# A nanobody interface on the ribonuclease VapC

## The target surface

The binder covered a patch of the Haloarculaceae ribonuclease VapC made of helical faces, an exposed loop and a short strand near the C-terminus. Charged side chains lay beside small nonpolar ones and accessible backbone groups. The binder was a 120-residue nanobody, numbered sequentially along the chain rather than by an antibody scheme.

Target sequence: MILDACFLIDLLEGDDAAVAKLDEISDDLLVVPTLVYTEVAVGIDPETAAGKRFEEIMDGIPLAPYDGEATRHAVDVQRDLQSRGERIGAVDAMIAGIALARGEPIVTRNAGEFARTPVRVSPY

Starting nanobody: DVQLVESGGGLVQPGGSLRLSCAASGDTISSYNVGWYRQAPGKQRELVATILSGGSTYYADSVKGRFTISRDNAKNTVYLQMNSLRPEDTAVYYCNAQDYEGDVLIGDYWGQGTLVTVSS

In silico complex, binder last:
């Protein structure tokens, strides 16, 4: 299960749907894309309660890299979408690449731009 | 509710060909995103190929040029043509169908799988 930025933010805020989803998927292998970690962590002061809570959430969750295989998938997805005038955000394309390289769904509130990609979505 | 049934798996020699079918019932899947996934023993499930509702296709690097995904809307069926098969293609092959209403996923369906064995 690939965790998206909105899911991590909602968990930090104690959102009921995010907490219930985490409990539902607790037996699955959870990973966070390196890109998602960067996106969320930049907005958090590590010396605050929120920063310490973020570290606690992340302590048991491995990072999924944006490596060469993920990159090739991201290029294929965006090139196809671009050829149809349906380009998505660059970060979303890279997250899609990671998900495709792993063959795993993305846990997110809404599919959003992922609906136009071959990526599976697991909404909360 | 949509039900997916995979068929066409079997034993084949390296270099051989197979055609897998994913037949849907309970709804028309012409507007669904449909993918083939495979799982070899002791490995994680991986994406093989996808055909999107708009007809665009996507392939894993390991199968590109050898496998072709296609859709026959009249038969409510998605196919995976597998050519130049290799022992590393040995796996259980699963069909997945995702139904979107706009950007909202409203259905996510799996078949039970069909076994493909490539062995000399």
């Amino acid at each position: 299960m690939i965790l998206d930025a909105c899911f991590l933010i909602d968990l930090l805020e104690g959102d009921d749907a995010a907490v219930a989803k985490l409990d539902e998927i607790s037996d699955d292998l959870l990973v966070v894309p390196t890109l998602v970690y960067t996106e969320v962590a930049v907005g958090i002061d590590p010396e605050t309660a929120a920063g310490k809570r973020f570290e606690e959430i992340m302590d048991g969750i491995p990072l999924a890299p944006y490596d060469g295989e993920a990159t090739r998938h991201a290029v294929d997805v965006q090139r196809d979408l671009q050829s149809r005038g349906e380009r998505i955000g660059a970060v979303d394309a890279m997250i899609a690449g990671i998900a495709l390289a792993r063959g795993e769904p993305i846990v997110t509130r809404n599919a959003g731009e992922f609906a136009r990609t071959p990526v599976r979505v697991s909404p909360y | 509710d949509v039900q997916l049934v995979e068929s066409g798996g079997g034993l084949v020699q390296p270099g051989g060909s197979l055609r897998l079918s994913c037949a849907a019932s309970g709804d028309t899947i012409s507007s669904y995103n449909v993918g083939w996934y495979r799982q070899a023993p002791g490995k994680q499930r991986e994406l093989v190929a996808t055909i999107l509702s708009g007809g665009s296709t996507y392939y894993a690097d390991s199968v590109k040029g050898r496998f072709t995904i296609s859709r026959d809307n009249a038969k409510n069926t998605v196919y995976l043509q597998m050519n130049s098969l290799r022992p590393e293609d040995t796996a259980v092959y699963y069909c997945n169908a995702q139904d979107y209403e706009g950007d909202v996923l409203i259905g996510d369906y799996w078949g039970q799988g069909t076994l493909v064995t490539v062995s000399s």

All structures and outcomes here came from computational prediction, and none was measured in a laboratory.

In the starting design, the nanobody's CDR2 loop lay against the target's His73, Asp80, Arg84 and Pro118. CDR3 reached from the target's Ala111 to Pro123, CDR1 touched the backbone of its Ala115, and framework residues helped surround its Arg120. Each candidate was built on the best design so far, called the current lead, and compared with it.

## CDR2 and the target's helical face

The first candidate combined Y58V and N96D and was predicted to be strongly affinity-reducing. The binder's Tyr58 had hydrogen-bonded to the target's His73 and packed against His73, Leu100 and Pro118, while its Asn96 had rested on the target's Arg120. Valine lacks both the reach and the hydroxyl of tyrosine. No reliable pose emerged, so any pairing of the new aspartate with Arg120 could not be assessed.

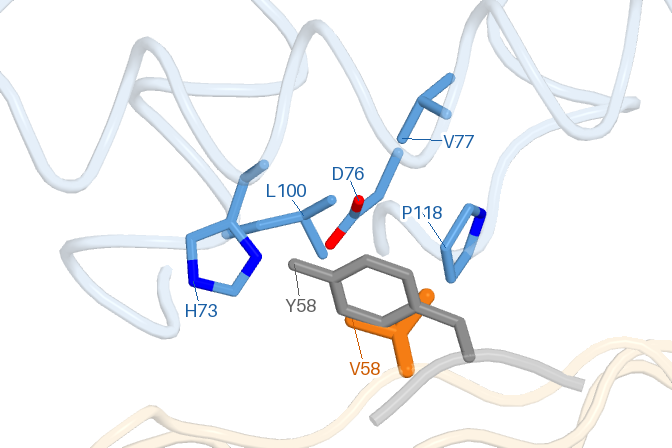
Y58V near the target's His73, Leu100 and Pro118, with the old side chain in gray, the new one in orange and target residues in blue. The close-ups each come from a single predicted structure, whose polar contacts are dashed; a bond that most other predictions lack is treated as absent in the text.

With N33Y, N96D and Y100V in place, the current lead was expected to remain by far the better binder. The binder's Asn33 had hydrogen-bonded to the backbone of the target's Ala115, and its Tyr100 had covered the target's Ala111 and Ala115. This candidate also had no dependable placement. It shared N96D with the first, but neither isolated that replacement.

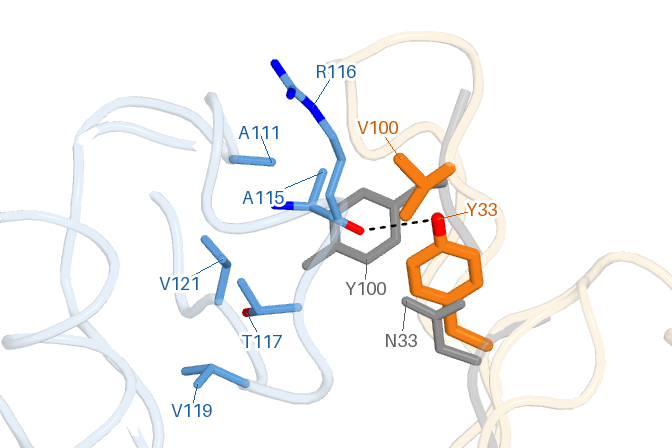
N33Y and Y100V near the target's Ala111, Ala115, Thr117 and Val121.

Setting T50S and Y58Q against the current lead gave the lead a large predicted advantage in binding. The binder's Thr50 and Tyr58 had both packed on the target's Pro118. Removing a methyl group and an aromatic ring together plausibly left the proline poorly covered, although the new pose was too uncertain to confirm this.

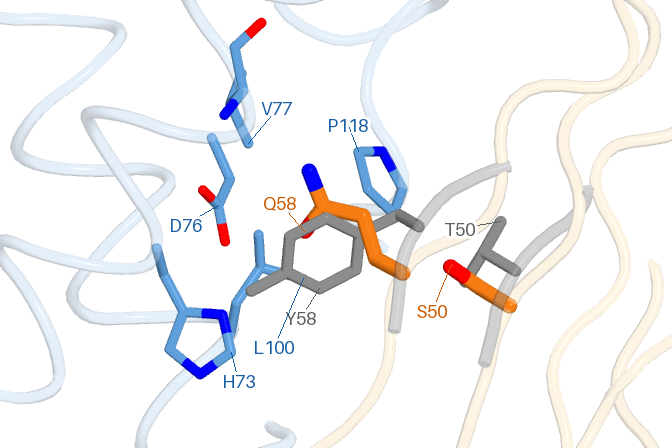
Y58Q and T50S near the target's His73, Leu100 and Pro118.

The modelled effect of S56E with Y100L was much weaker binding. The binder's Ser56 had hydrogen-bonded to both Asp80 and Arg84 of the target. Glutamate formed a salt bridge with Arg84 but brought its negative charge close to Asp80, which suggested that a neutral hydroxyl better suited this oppositely charged pair. The binder's new Leu100 touched the target's Ala115 and Val121 but no longer covered Ala111.

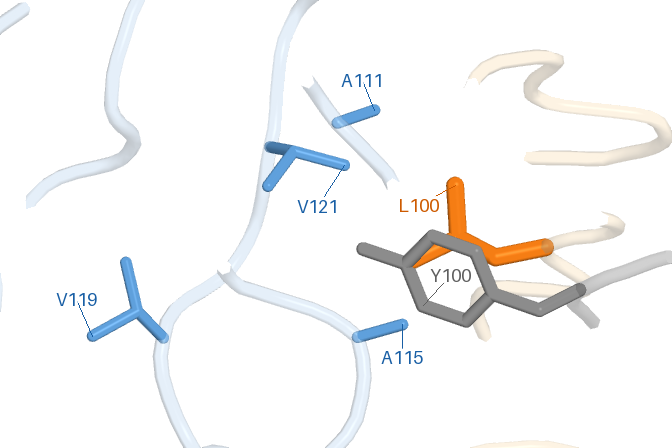
Y100L near the target's Ala111, Ala115 and Val121.

Introducing Y58E, L105N and D108Q sharply lowered predicted binding. The binder's Tyr58 and Leu105 had covered the target's Pro118 and Pro123 respectively, while its Asp108 only grazed the target's Val121. No convincing pose was found. Charged or polar groups were probably poor substitutes against the nonpolar proline rings. The starting design remained the current lead.

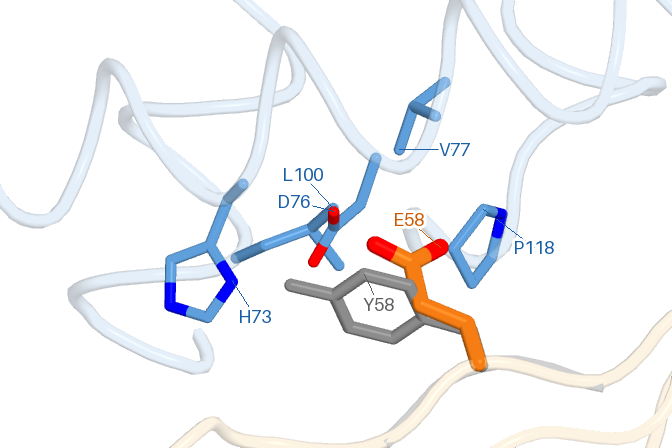
Y58E, laid onto the earlier design's pose, near the target's His73, Asp76, Leu100 and Pro118.

## CDR3 and its neighbours

The combination of G54S, Y100F and D103G was predicted to be affinity-enhancing. The binder's Gly54 had made no consistent contact, whereas serine rested against the target's Arg84. Phenylalanine at binder position 100 kept the packing on the target's Ala111 and Ala115 and added Val121, a nonpolar patch well suited to a plain aromatic ring. At binder position 103, aspartate's packing on the target's Gly112 gave way to a hydrogen bond between the two backbones.

Elsewhere, the binder's Thr50 gained a hydrogen bond to the backbone of the target's Pro118, and its Gln98 packed on Val121. A salt bridge from the binder's Asp61 to the target's Arg72 was lost. All three replacements were carried forward in the new lead.

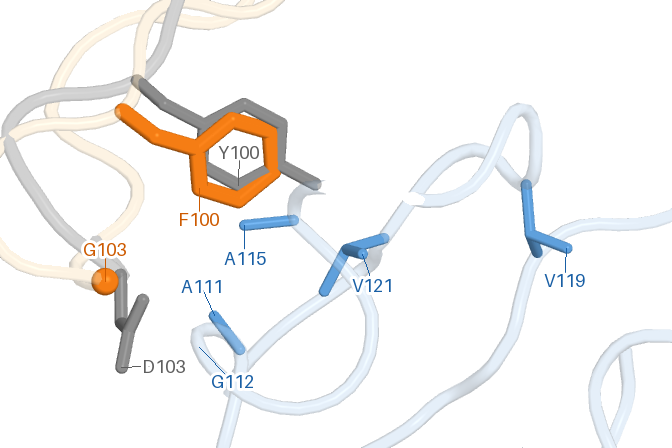
Y100F and D103G near the target's Ala111, Gly112, Ala115 and Val121.

With L52K, Y58F and D108L added, the current lead was expected to bind far better than the candidate. In this lead, the binder's Leu52 packed on the target's Thr117 and Pro118, and its Asp108 formed a salt bridge with Arg120. Its Tyr58 now lay against the target's Asp76, Val77 and Pro118 and hydrogen-bonded to Asp80. The replacements put a charge at a packing site and removed both a hydroxyl and a charge partner. With no trustworthy pose, these possible costs could not be separated.

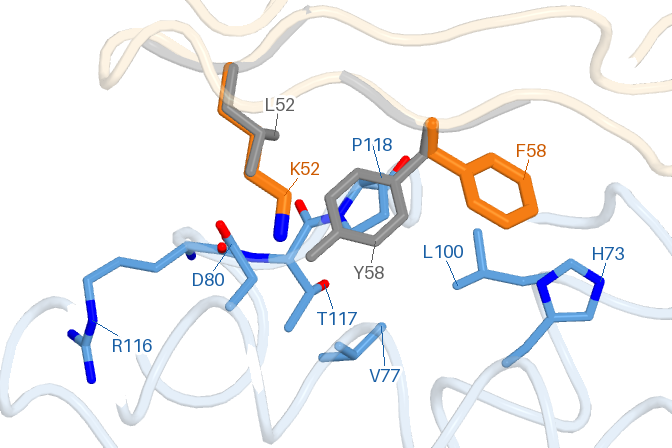
L52K and Y58F, laid onto the earlier design's pose, near the target's Asp80, Thr117 and Pro118.

Comparing Y59Q, Q98D and L105F with the current lead left a wide predicted advantage with the lead. The binder's Gln98 had packed on the target's Arg120 and Val121 and hydrogen-bonded to the Val121 backbone. The shorter aspartate only brushed Val119 and Arg120, a plausible source of the loss. The binder's Phe105 kept the target's Pro123 and added Val121, while binder position 59 stayed peripheral.

The framework contacts shifted too. The binder's Gln44 and Leu47 left the target's Leu29 and Gly103, while its Tyr37, Asp61 and Lys64 gained polar contacts with the target's Arg120, Arg72 and Asp76.

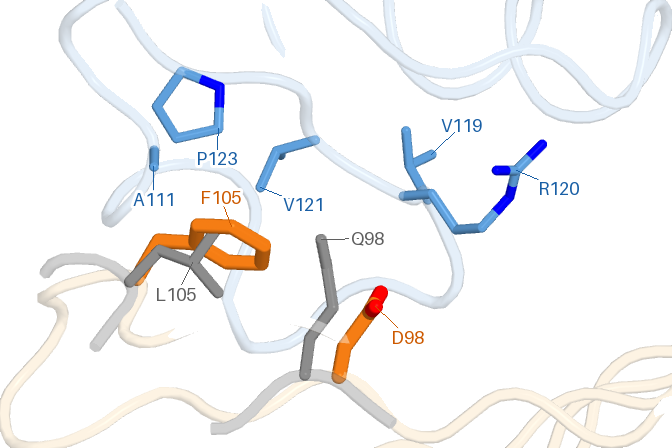
L105F and Q98D near the target's Arg120, Val121 and Pro123.

The computed effect of S54G with G103D was weaker binding. These reversions left Y100F as the only change from the start, so Ser54, Gly103 or both had evidently helped the lead. The binder's Gly54 lost touch with the target's Arg84, and the framework contacts shifted as in the preceding candidate. The binder's Asp103 still made backbone hydrogen bonds, to the target's Ala111 and Gly112, so the local contacts at that position did not explain the decline.

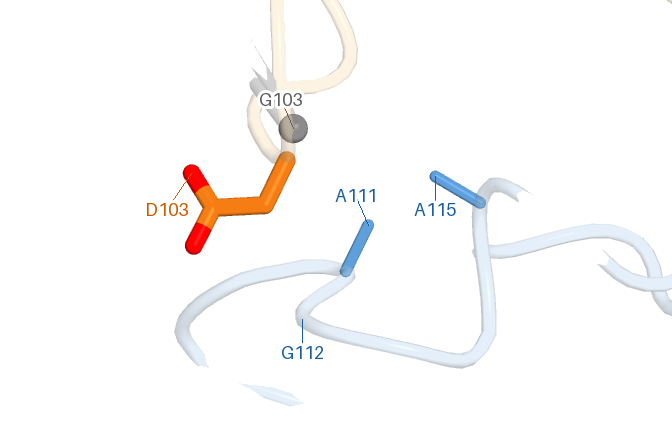
G103D near the target's Ala111, Gly112 and Ala115.

Introducing Y58G, G103L and D108Y greatly reduced predicted binding. The candidate lost the binder's Tyr58 side chain and the Asp108 charge that had paired with the target's Arg120. It also added bulk where the binder's backbone had met the target's Gly112. Any of these could have contributed, and no credible pose was available to distinguish them.

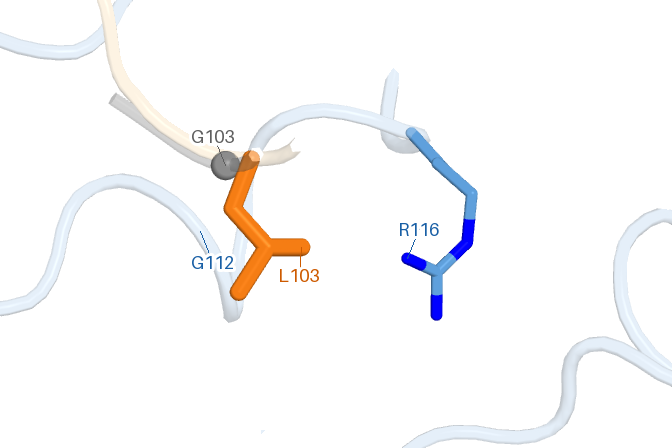
G103L, laid onto the earlier design's pose, near the target's Gly112 and Arg116.

## CDR1, CDR2 and the target's exposed loop

N33K with I106V was predicted to enhance affinity. The binder's Asn33 had reached only the backbone of the target's Ala115. Lysine hydrogen-bonded to the backbone of Phe114, Ala115, Thr117 and Val119 and packed on Pro118. A long side chain ending in a positive hydrogen-bond donor suits such a cluster of carbonyl oxygens.

The binder's Leu52 also moved its packing from the target's Pro118 to Arg116. Binder position 106 made no persistent contact before or after, so lysine was the likelier cause of the gain, though it was not tested alone. Both replacements entered the current lead.

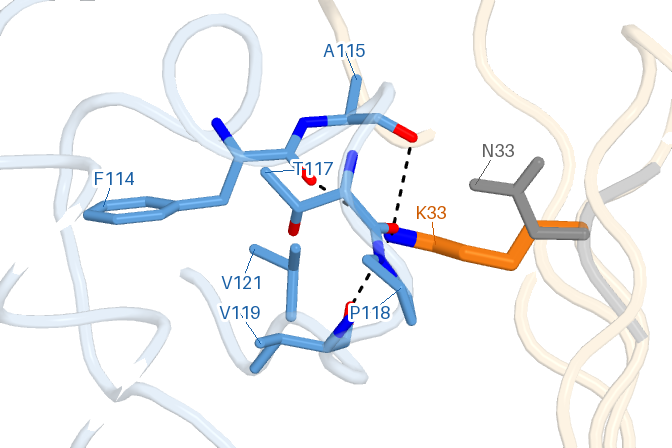
N33K near the target's Phe114, Ala115, Thr117, Pro118 and Val119.

With S56V and F100L in place, the current lead was expected to stay much the stronger binder. Valine at binder position 56 touched the target's Asp80 but could not reproduce serine's hydrogen bonds to Asp80 and Arg84. Leucine at binder position 100 kept the target's Ala115 while losing Ala111 and Val121. The binder's Lys33, Leu52 and Ser54 also lost packing, although its Tyr58 gained a hydrogen bond to the target's His73.

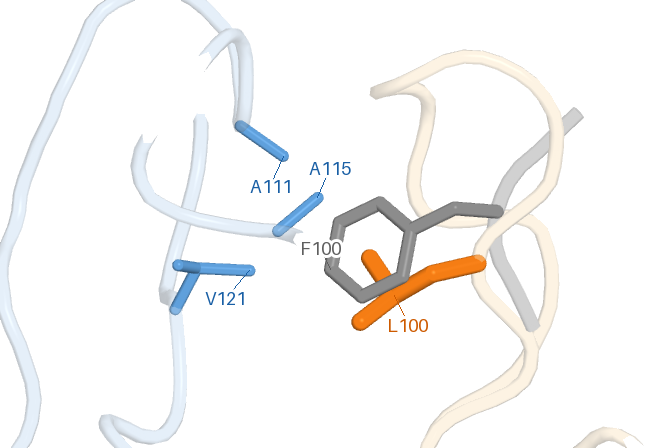
F100L near the target's Ala111, Ala115 and Val121.

Matching S54G, S56Y and F100V against the current lead put the lead far ahead in predicted binding. The binder's Gly54 gave up the target's Arg84. Its Tyr56 packed on the target's Asp80 and Pro118 without serine's hydrogen bonds, suggesting that the hydroxyl had to sit on a short side chain. The binder's Val100, like the leucine before it, reached only the target's Ala115.

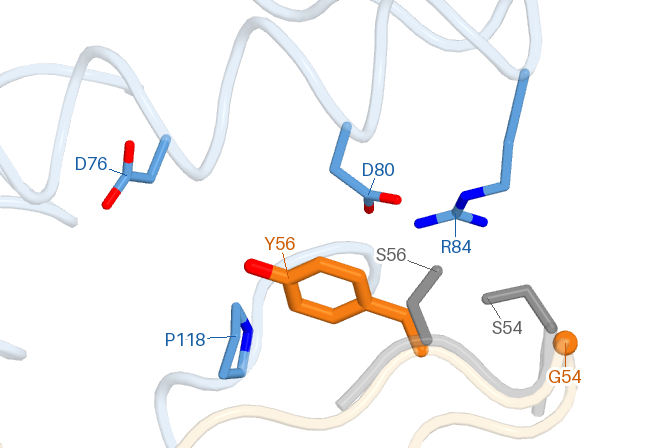
S56Y and S54G near the target's Asp80, Arg84 and Pro118.

The modelled effect of S56K with Y58L was a large weakening of binding. The binder's Lys56 formed a salt bridge with the target's Asp76 and touched Asp80, but the hydrogen bonds to Asp80 and Arg84 disappeared. In this lead, the binder's Tyr58 packed on the target's His73, Leu100 and Pro118 and hydrogen-bonded to the Leu100 backbone. Leucine kept the Leu100 and Pro118 packing but lost His73 and the hydrogen bond. The new salt bridge apparently could not offset these losses.

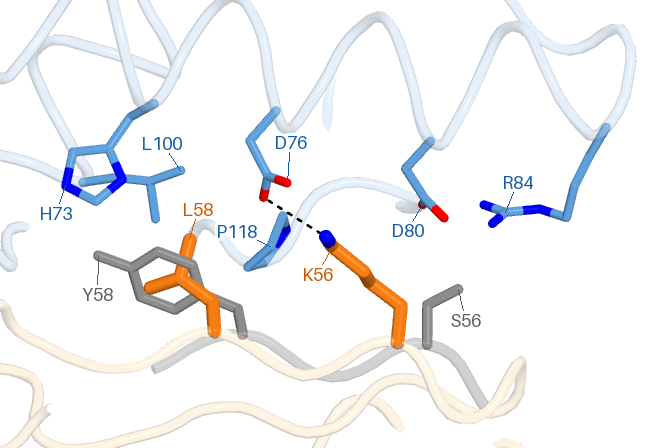
Y58L and S56K near the target's His73, Asp76, Asp80, Leu100 and Pro118.

Introducing K33R, S54K and L105A lowered predicted binding by a wide margin. The binder's Arg33 preserved lysine's backbone hydrogen bonds, and its Lys54 exchanged the target's Arg84 for a salt bridge with Glu86. The binder's Ala105 scarcely reached the target's Pro123, and its Tyr58 lost the hydrogen bond to the target's Leu100. Those losses may have mattered, but the contacts did not clearly account for so large a decline.

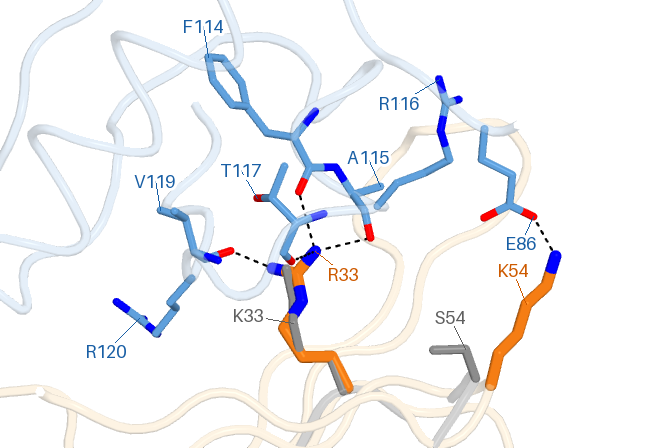
K33R and S54K near the target's Glu86, Phe114, Ala115, Thr117 and Val119.

## The whole interface

The best design overall carried N33K, G54S, Y100F, D103G and I106V. It was predicted to bind far better than the starting nanobody, and its interface was modelled with confidence.

Final nanobody: DVQLVESGGGLVQPGGSLRLSCAASGDTISSYKVGWYRQAPGKQRELVATILSSGSTYYADSVKGRFTISRDNAKNTVYLQMNSLRPEDTAVYYCNAQDFEGGVLVGDYWGQGTLVTVSS

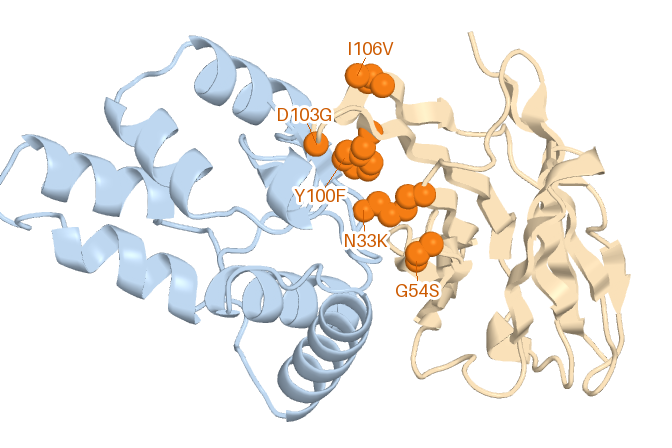
The final complex, with the target in pale blue, the binder in pale orange and side chains that differ from the start as orange spheres.

## What the target wanted from a binder

The predictions favored a long, positive donor at binder position 33, with lysine meeting the backbone of the target's Phe114, Ala115, Thr117 and Val119. They favored a small hydroxyl at position 56 for the target's Asp80 and Arg84, and tyrosine at position 58 against His73, Leu100 and Pro118. An aromatic ring at binder position 100 best covered the target's Ala111, Ala115 and Val121. Serine at 54 and glycine at 103 were favored as a pair.

Around these positions, the binder's Thr50 and Leu52 lined the target's exposed loop, and its Leu105 covered Pro123. Its Tyr37, Gln98, Asp108 and Trp110 surrounded the target's Arg120, with Gln98 also bonding to the Val121 backbone.

The predictions disfavored charged, bulky or nonpolar residues at binder position 56, any tested substitute for Tyr58, aliphatic residues at position 100, and shortened side chains at 98 or 105. New salt bridges did not rescue candidates that gave up close packing and hydrogen bonds. Because every candidate combined replacements, these preferences remained inferences from recurring patterns.